Sequence changes in a minibinder against a Cellvibrio DUF2195 family protein

The target was a DUF2195 family protein from unclassified Cellvibrio.

Target sequence: MAAPRFSVLAALLLCACAHSQAEKNIKVESQVEGCFTLQNIALDTSKEPVLATALININTATTDCPCKSAVMKYMAYQKKDGNNFDLLSGQFSILGKESVALPIAIQKRLIFPDIPIYLSLSCSNN

Starting binder sequence: MIKLTLEKFKLENGELGVFVIAKTKNKTYVLVAGRDYGASIAYADISKEEIKEIIKELDKLIKENEDDEEVVENLKEIKKFLKFIL

Modelled complex:
Amino acid sequence: MAAPRFSVLAALLLCACAHSQAEKNIKVESQVEGCFTLQNIALDTSKEPVLATALININTATTDCPCKSAVMKYMAYQKKDGNNFDLLSGQFSILGKESVALPIAIQKRLIFPDIPIYLSLSCSNN
Amino acid sequence: MIKLTLEKFKLENGELGVFVIAKTKNKTYVLVAGRDYGASIAYADISKEEIKEIIKELDKLIKENEDDEEVVENLKEIKKFLKFIL
């Protein structure tokens, strides 16, 4: 009687792992929180290039924005076994837009599927 | 010489997005635009000369797609962004 219950539990665990692998975890590392924050970050792997999309929340309160312009820099990477693996990096503007779409990788296979993507945000200049 | 390819897609909010893939001999740049998303560029280290060449090829791409107002709007957004970072 005990062996059948043990097998059923193992099958349920495999299903849970498959579901969690479909969920993407993006961790933002911002040096520019005084300028804006990103909300509702989502990774779209249904197309190539792979995109991260987010809502832009401009900090309109008394801000300590260190940037000299509305052009921001992003850098995407993953950490695996003590090593950094660079994905795409580039620039975007926060001026006058509600959302941003950032290319993360040219191909989905370049992304480790079970590991968070770190998204570093900084000023493009100054 | 930089070659551009245009790909249309649907953004999460349902609007039209465009990818413009810019390929040189040894580099690939990805440009993305949408009306509510603005423009972004992915590159390792793009030069001002390369930006100028991409803008020149974008003018050709805009003319080739002049019948598609929404695509042209997105391509012009990319061009405006590239001029801003130039």

All structures and binding outcomes described here were predicted computationally rather than measured.

Round 1. Thr28Ile, in binder strand 3, was predicted to impair binding relative to the starting design, which served as the reference. Both side chains only grazed target Ile106, so the local contacts did not explain the result. Elsewhere, binder Glu12 lost its hydrogen bond to target Thr53, and binder Glu77 its salt bridge with target Lys97.

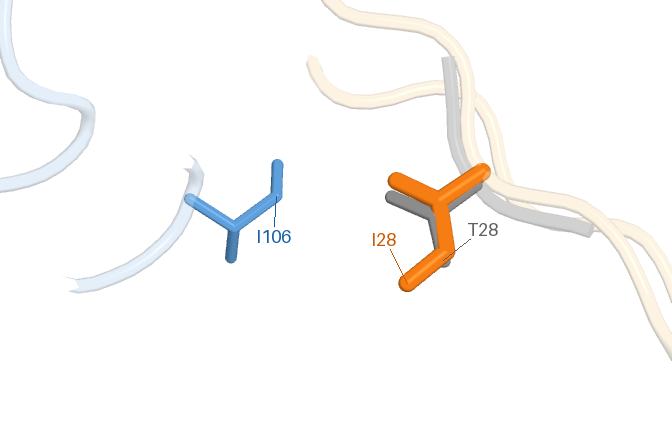
Thr28Ile beside target Ile106, with the old side chain in gray, the new one in orange and the target in blue. Only one of the repeated predictions is pictured each time, with dashes for its possible hydrogen bonds; the text counts only contacts that most of the models share.

Round 2. With Phe9Met in strand 1, the binder was predicted to bind worse. Methionine kept the contacts with target Lys47 and Leu51 and added Glu48 and Pro49, while binder Val30 lost Pro49. A flexible chain may have filled this patch less well than a rigid ring, despite touching more residues.

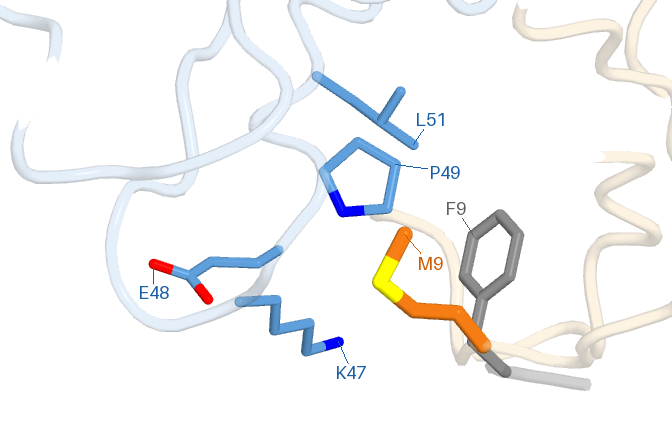
Phe9Met with target Lys47, Glu48, Pro49 and Leu51.

Round 3. Phe9Tyr + Val30Phe + Phe81Tyr was predicted to destabilize the complex. Binder Tyr9 gained a hydrogen bond to the backbone of target Pro49. In strand 3, Phe30 lay against target Leu88 and Ile106 instead of Pro49 and Pro103, and in helix 2, Tyr81 lost target Gln91. The disturbed packing may have outweighed the new bond, although no single change could be blamed.

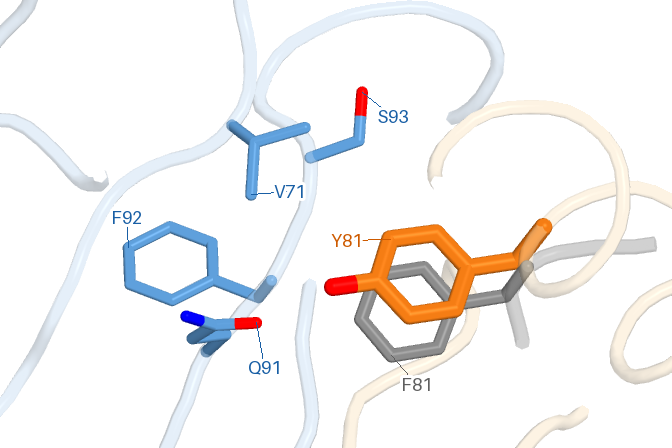
Phe81Tyr with target Val71, Gln91, Phe92 and Ser93.

Round 4. The Phe19Lys variant, altered in strand 2, was predicted to bind more weakly. Phenylalanine had covered target Pro49 and Leu51. Lysine retained Pro49 and hydrogen-bonded to the backbone of target Glu48 but gave up Leu51, suggesting that this nonpolar patch was better served by a hydrophobic ring.

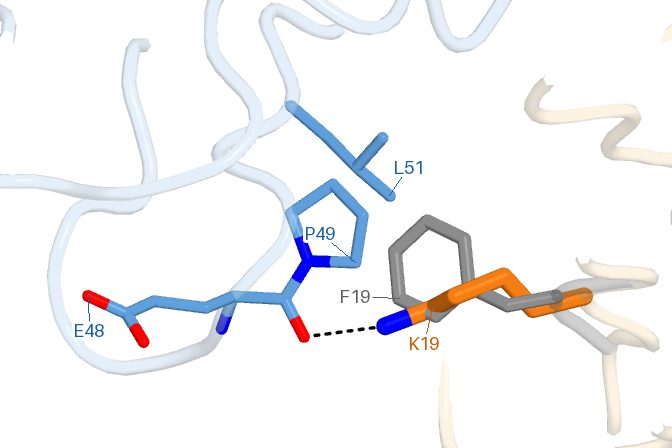
Phe19Lys with target Glu48, Pro49 and Leu51.

Round 5. With Val32Gly + Arg35His + Asp36Tyr, the modelled interface deteriorated sharply. Gly32, in strand 3, had no side chain to reach target Leu51 and Pro103. In the following loop, His35 lost the backbone hydrogen bond to target Lys97, while Tyr36 rested on target Glu98 and still bonded to Ser99, though no longer backbone to backbone. Lost hydrophobic packing and looser backbone pairing may both have contributed.

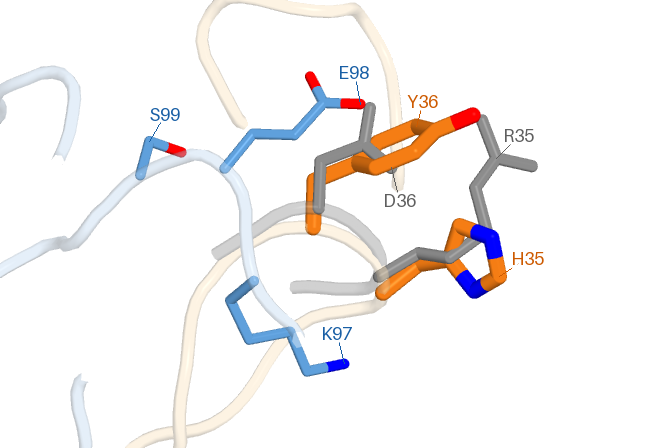
Asp36Tyr and Arg35His with target Lys97, Glu98 and Ser99.

Round 6. Leu11Glu + Tyr43Phe + Glu77Leu was predicted to impair binding. In strand 4, Phe43 stayed paired with the backbone of target Ser89 but lost tyrosine's packing against Gly90 and Gln91 and its hydrogen bond to Gln91. Leu77, in helix 2, could not form the salt bridge with target Lys97, and Glu11, in strand 1, lost a marginal contact with target Ala101. The missing hydroxyl was one plausible cause.

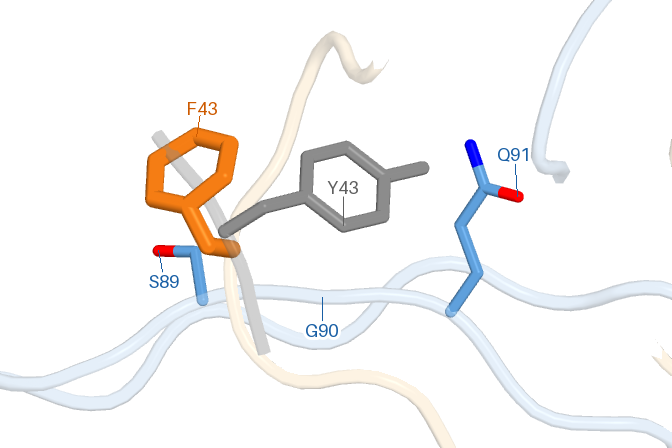
Tyr43Phe with target Ser89, Gly90 and Gln91.

Round 7. Glu12Pro + Thr28Ile + Val71Thr was predicted to improve binding and replaced the starting design as the reference. Loop residue Pro12 packed against target Thr53, to which glutamate had hydrogen-bonded, and binder Asp36 gained backbone pairing with target Glu98. Binder Ile28 only brushed target Ile106, and binder Thr71, in helix 2, made no lasting contact. Since Thr28Ile alone had been unfavorable, proline seemed the likeliest contributor, perhaps by stiffening the loop, but it was not tested separately.

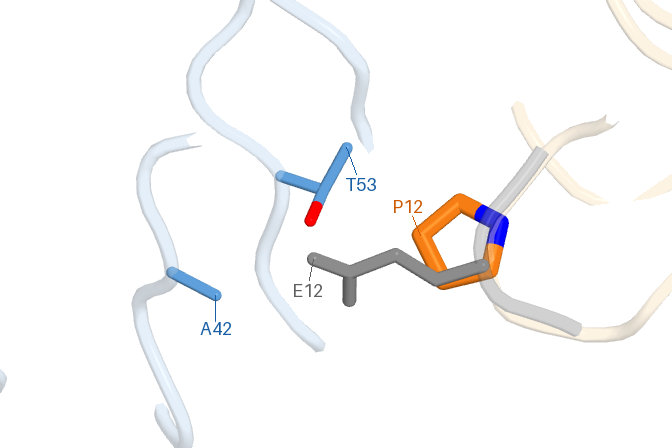
Glu12Pro with target Ala42 and Thr53.

Round 8. Phe9Trp + Tyr37Phe + Gly38Asn was predicted to bind far worse than the new reference. Binder Trp9 and Phe37 kept their predecessors' partners, and loop residue Asn38 added hydrogen bonds to the backbones of target Ser93, Lys97 and Ser99. However, binder Pro12, Val32 and Asp36 lost their respective interactions with target Thr53, Leu51 and Glu98. Fitting the larger side chains may have shifted the binder.

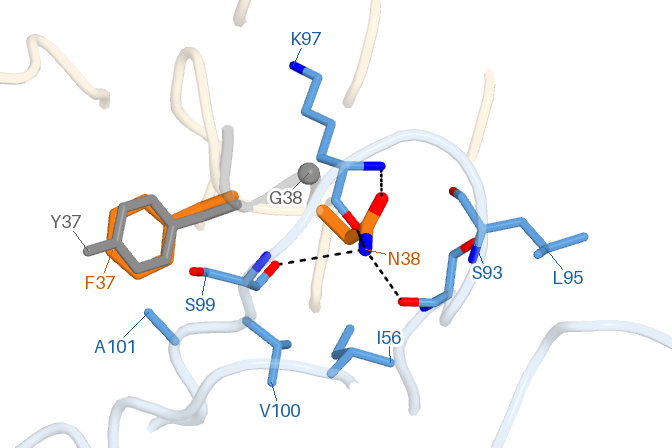
Tyr37Phe and Gly38Asn with target residues including Ser93, Lys97, Ser99, Val100 and Ala101.

Round 9. Glu7Val, in strand 1, was predicted to destabilize the complex. Glutamate had been at the edge of contact with target Glu48, and valine had no consistent partner. This small difference offered no clear explanation.

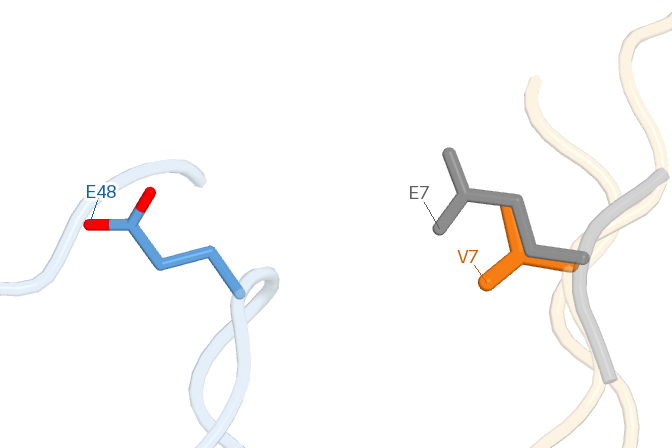
Glu7Val with target Glu48.

Round 10. With Ala39Pro + Ser40Ala + Phe81Leu, the modelled interface improved, and all three changes entered the reference. Loop residue Pro39 settled against target Ser93 and paired with its backbone, while binder Gly38 paired with target Ser99. In strand 4, Ala40 kept target Phe92 but gave up serine's hydrogen bond to the Ala101 backbone. Binder Leu81 also kept Phe92, exchanging target Gln91 and Ser93 for Val71, and binder Phe84 reached target Ser69 and Asn126. Better backbone pairing and helix packing apparently outweighed the losses, which included the salt bridge to target Lys97.

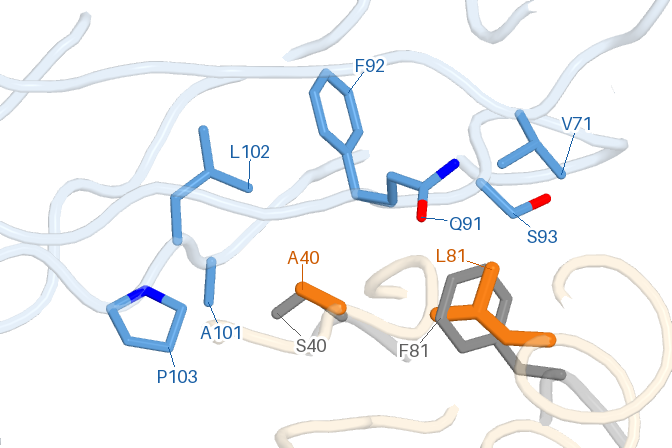
Ser40Ala and Phe81Leu with target residues including Val71, Gln91, Phe92, Ser93 and Ala101.

Round 11. Leu11Ala + Ala40Leu + Tyr43Phe was predicted to impair binding severely. Binder Ala11 had no stable contact, and Leu40 only skimmed target Gln91 and Phe92. Binder Phe43 touched target Ser89 but lost both the backbone pairing with it and the hydrogen bond to Gln91. The pattern suggested that strand 4 had been partly unseated.

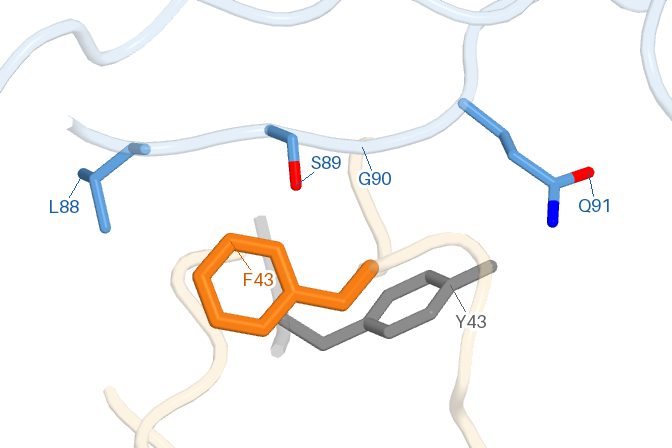
Tyr43Phe with target Leu88, Ser89, Gly90 and Gln91.

Round 12. The Asp36Leu + Ala40Leu + Ile85Arg variant was predicted to bind much more weakly. Here Leu40 reached target Tyr74, Phe92, Leu102 and Pro103, but binder residue 36 lost backbone pairing with target Glu98 and Ser99, as did Gly38 with Ser99. In helix 2, Arg85 lost a backbone hydrogen bond to target Asn126 and scarcely met Gln91. The extra hydrophobic contact apparently could not make up for these losses.

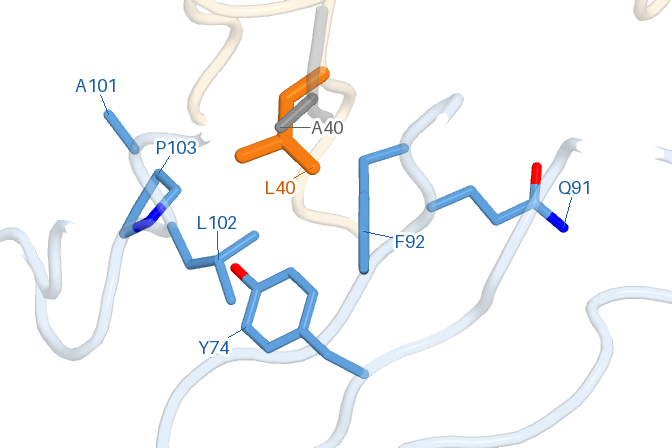
Ala40Leu with target Tyr74, Gln91, Phe92, Ala101, Leu102 and Pro103.

Round 13. Gly38Ala was predicted to destabilize the complex. Alanine preserved the backbone pairing with target Ser99 and added contacts with Lys97 and Val100, so no lost contact accounted for the outcome. The loop may need a conformation or close approach best suited to glycine, which would also fit the asparagine variant in round 8.

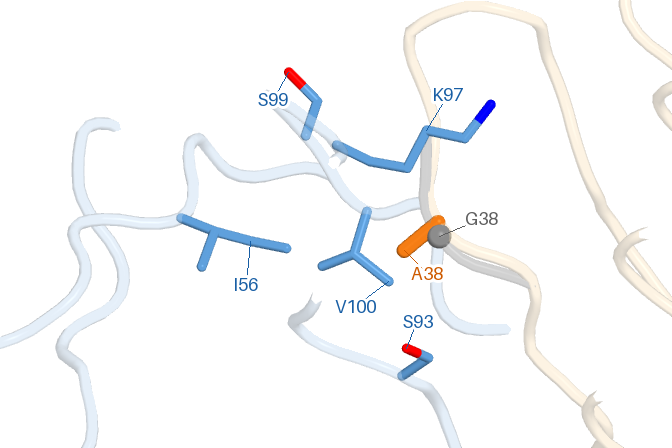
Gly38Ala with target Ile56, Ser93, Lys97, Ser99 and Val100.

Round 14. With Ala42Tyr in binder strand 4, the modelled interface deteriorated greatly. Alanine had sat against target Leu88 and Pro103, whereas tyrosine kept only Leu88. Binder Ala40 and Leu81 also both lost target Phe92, suggesting that the ring was too large for the site and displaced its neighbors.

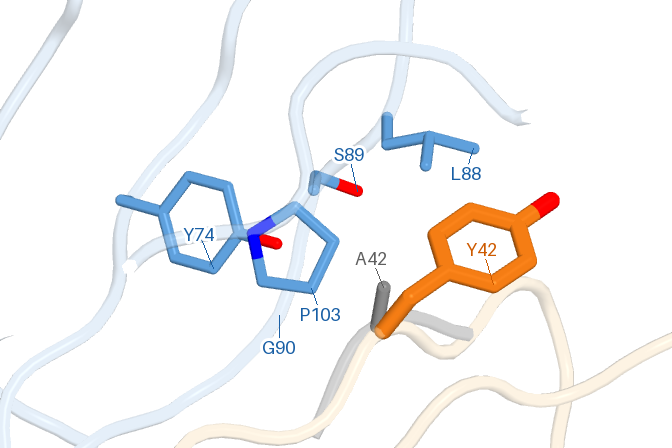
Ala42Tyr with target Tyr74, Leu88, Ser89, Gly90 and Pro103.

Round 15. The Ala42Gly variant was predicted to bind more tightly and became the reference. Glycine made only glancing contacts with target Tyr74, Leu88, Ser89, Gly90 and Pro103, but binder Tyr43 gained packing against target Ser89, and Leu81 against target Gln91. Removing the methyl group probably let the strand sit closer, consistent with the penalty for tyrosine.

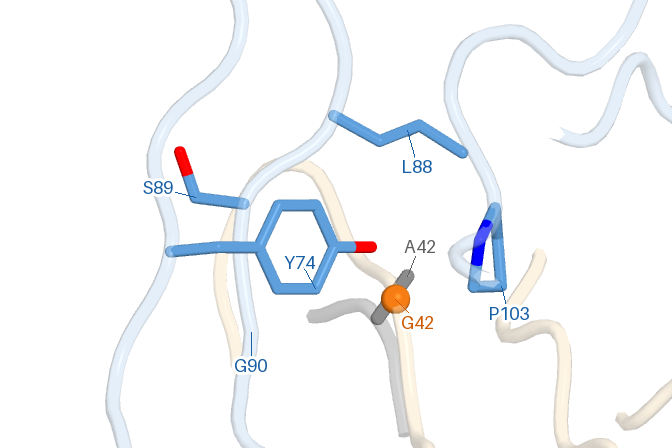
Ala42Gly with target Tyr74, Leu88, Ser89, Gly90 and Pro103.

Round 16. Ile28Leu + Val32Trp + Phe84Leu was predicted to bind far worse. Binder Leu28 retained target Ile106, and Trp32 pressed on target Ala101 where valine had lightly touched Leu51, Ala101 and Pro103. In helix 2, Leu84 kept target Val71 but lost Ser69 and Asn126, including the backbone hydrogen bond to the latter. Binder Pro12, Ile21 and Asp36 also lost interactions. Crowding at position 32 and reduced coverage at position 84 were both plausible causes.

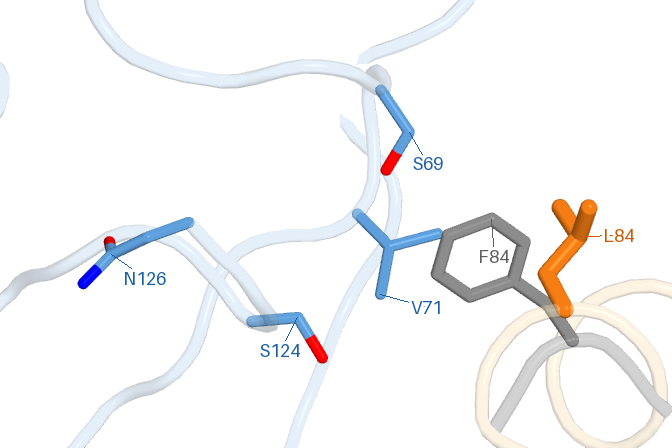
Phe84Leu with target Ser69, Val71, Ser124 and Asn126.

The best design was the reference from round 15, carrying Glu12Pro + Thr28Ile + Ala39Pro + Ser40Ala + Ala42Gly + Val71Thr + Phe81Leu. It was predicted to bind far better than the starting design, and its interface was modelled with confidence.

Final binder sequence: MIKLTLEKFKLPNGELGVFVIAKTKNKIYVLVAGRDYGPAIGYADISKEEIKEIIKELDKLIKENEDDEETVENLKEIKKLLKFIL

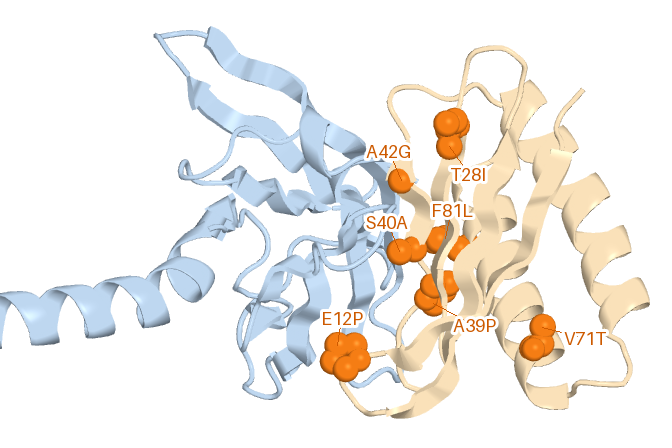
The whole final complex, with the target in pale blue, the binder in pale orange and side chains that differ from the start as orange spheres.

The predictions favored a binder that paired its backbone with the target's: Ile41 and Tyr43 with target Gln91 and Ser89, Pro39 with Ser93, and Asp36 and Gly38 with the Glu98–Ser99 segment. Small residues suited this close approach, with glycine preferred at binder positions 38 and 42. Alanine at 40, proline at 12 and 39, and a tyrosine at 43 able to hydrogen-bond to target Gln91 were also favored, though only on the evidence of combined changes.

Around this pairing, the predictions favored hydrophobic side chains: binder Phe9 and Phe19 over the target's Pro49 and Leu51 patch, Val30 against target Pro49 and Pro103, and Leu81 and Phe84 around target Val71. They argued against methionine at binder position 9, lysine at 19 and added bulk at 38 or 42. Less directly, they disfavored leucine at 40 and replacing Val32 with either glycine or tryptophan. New side-chain contacts generally did not improve predicted binding when existing packing or backbone pairing was lost without compensation.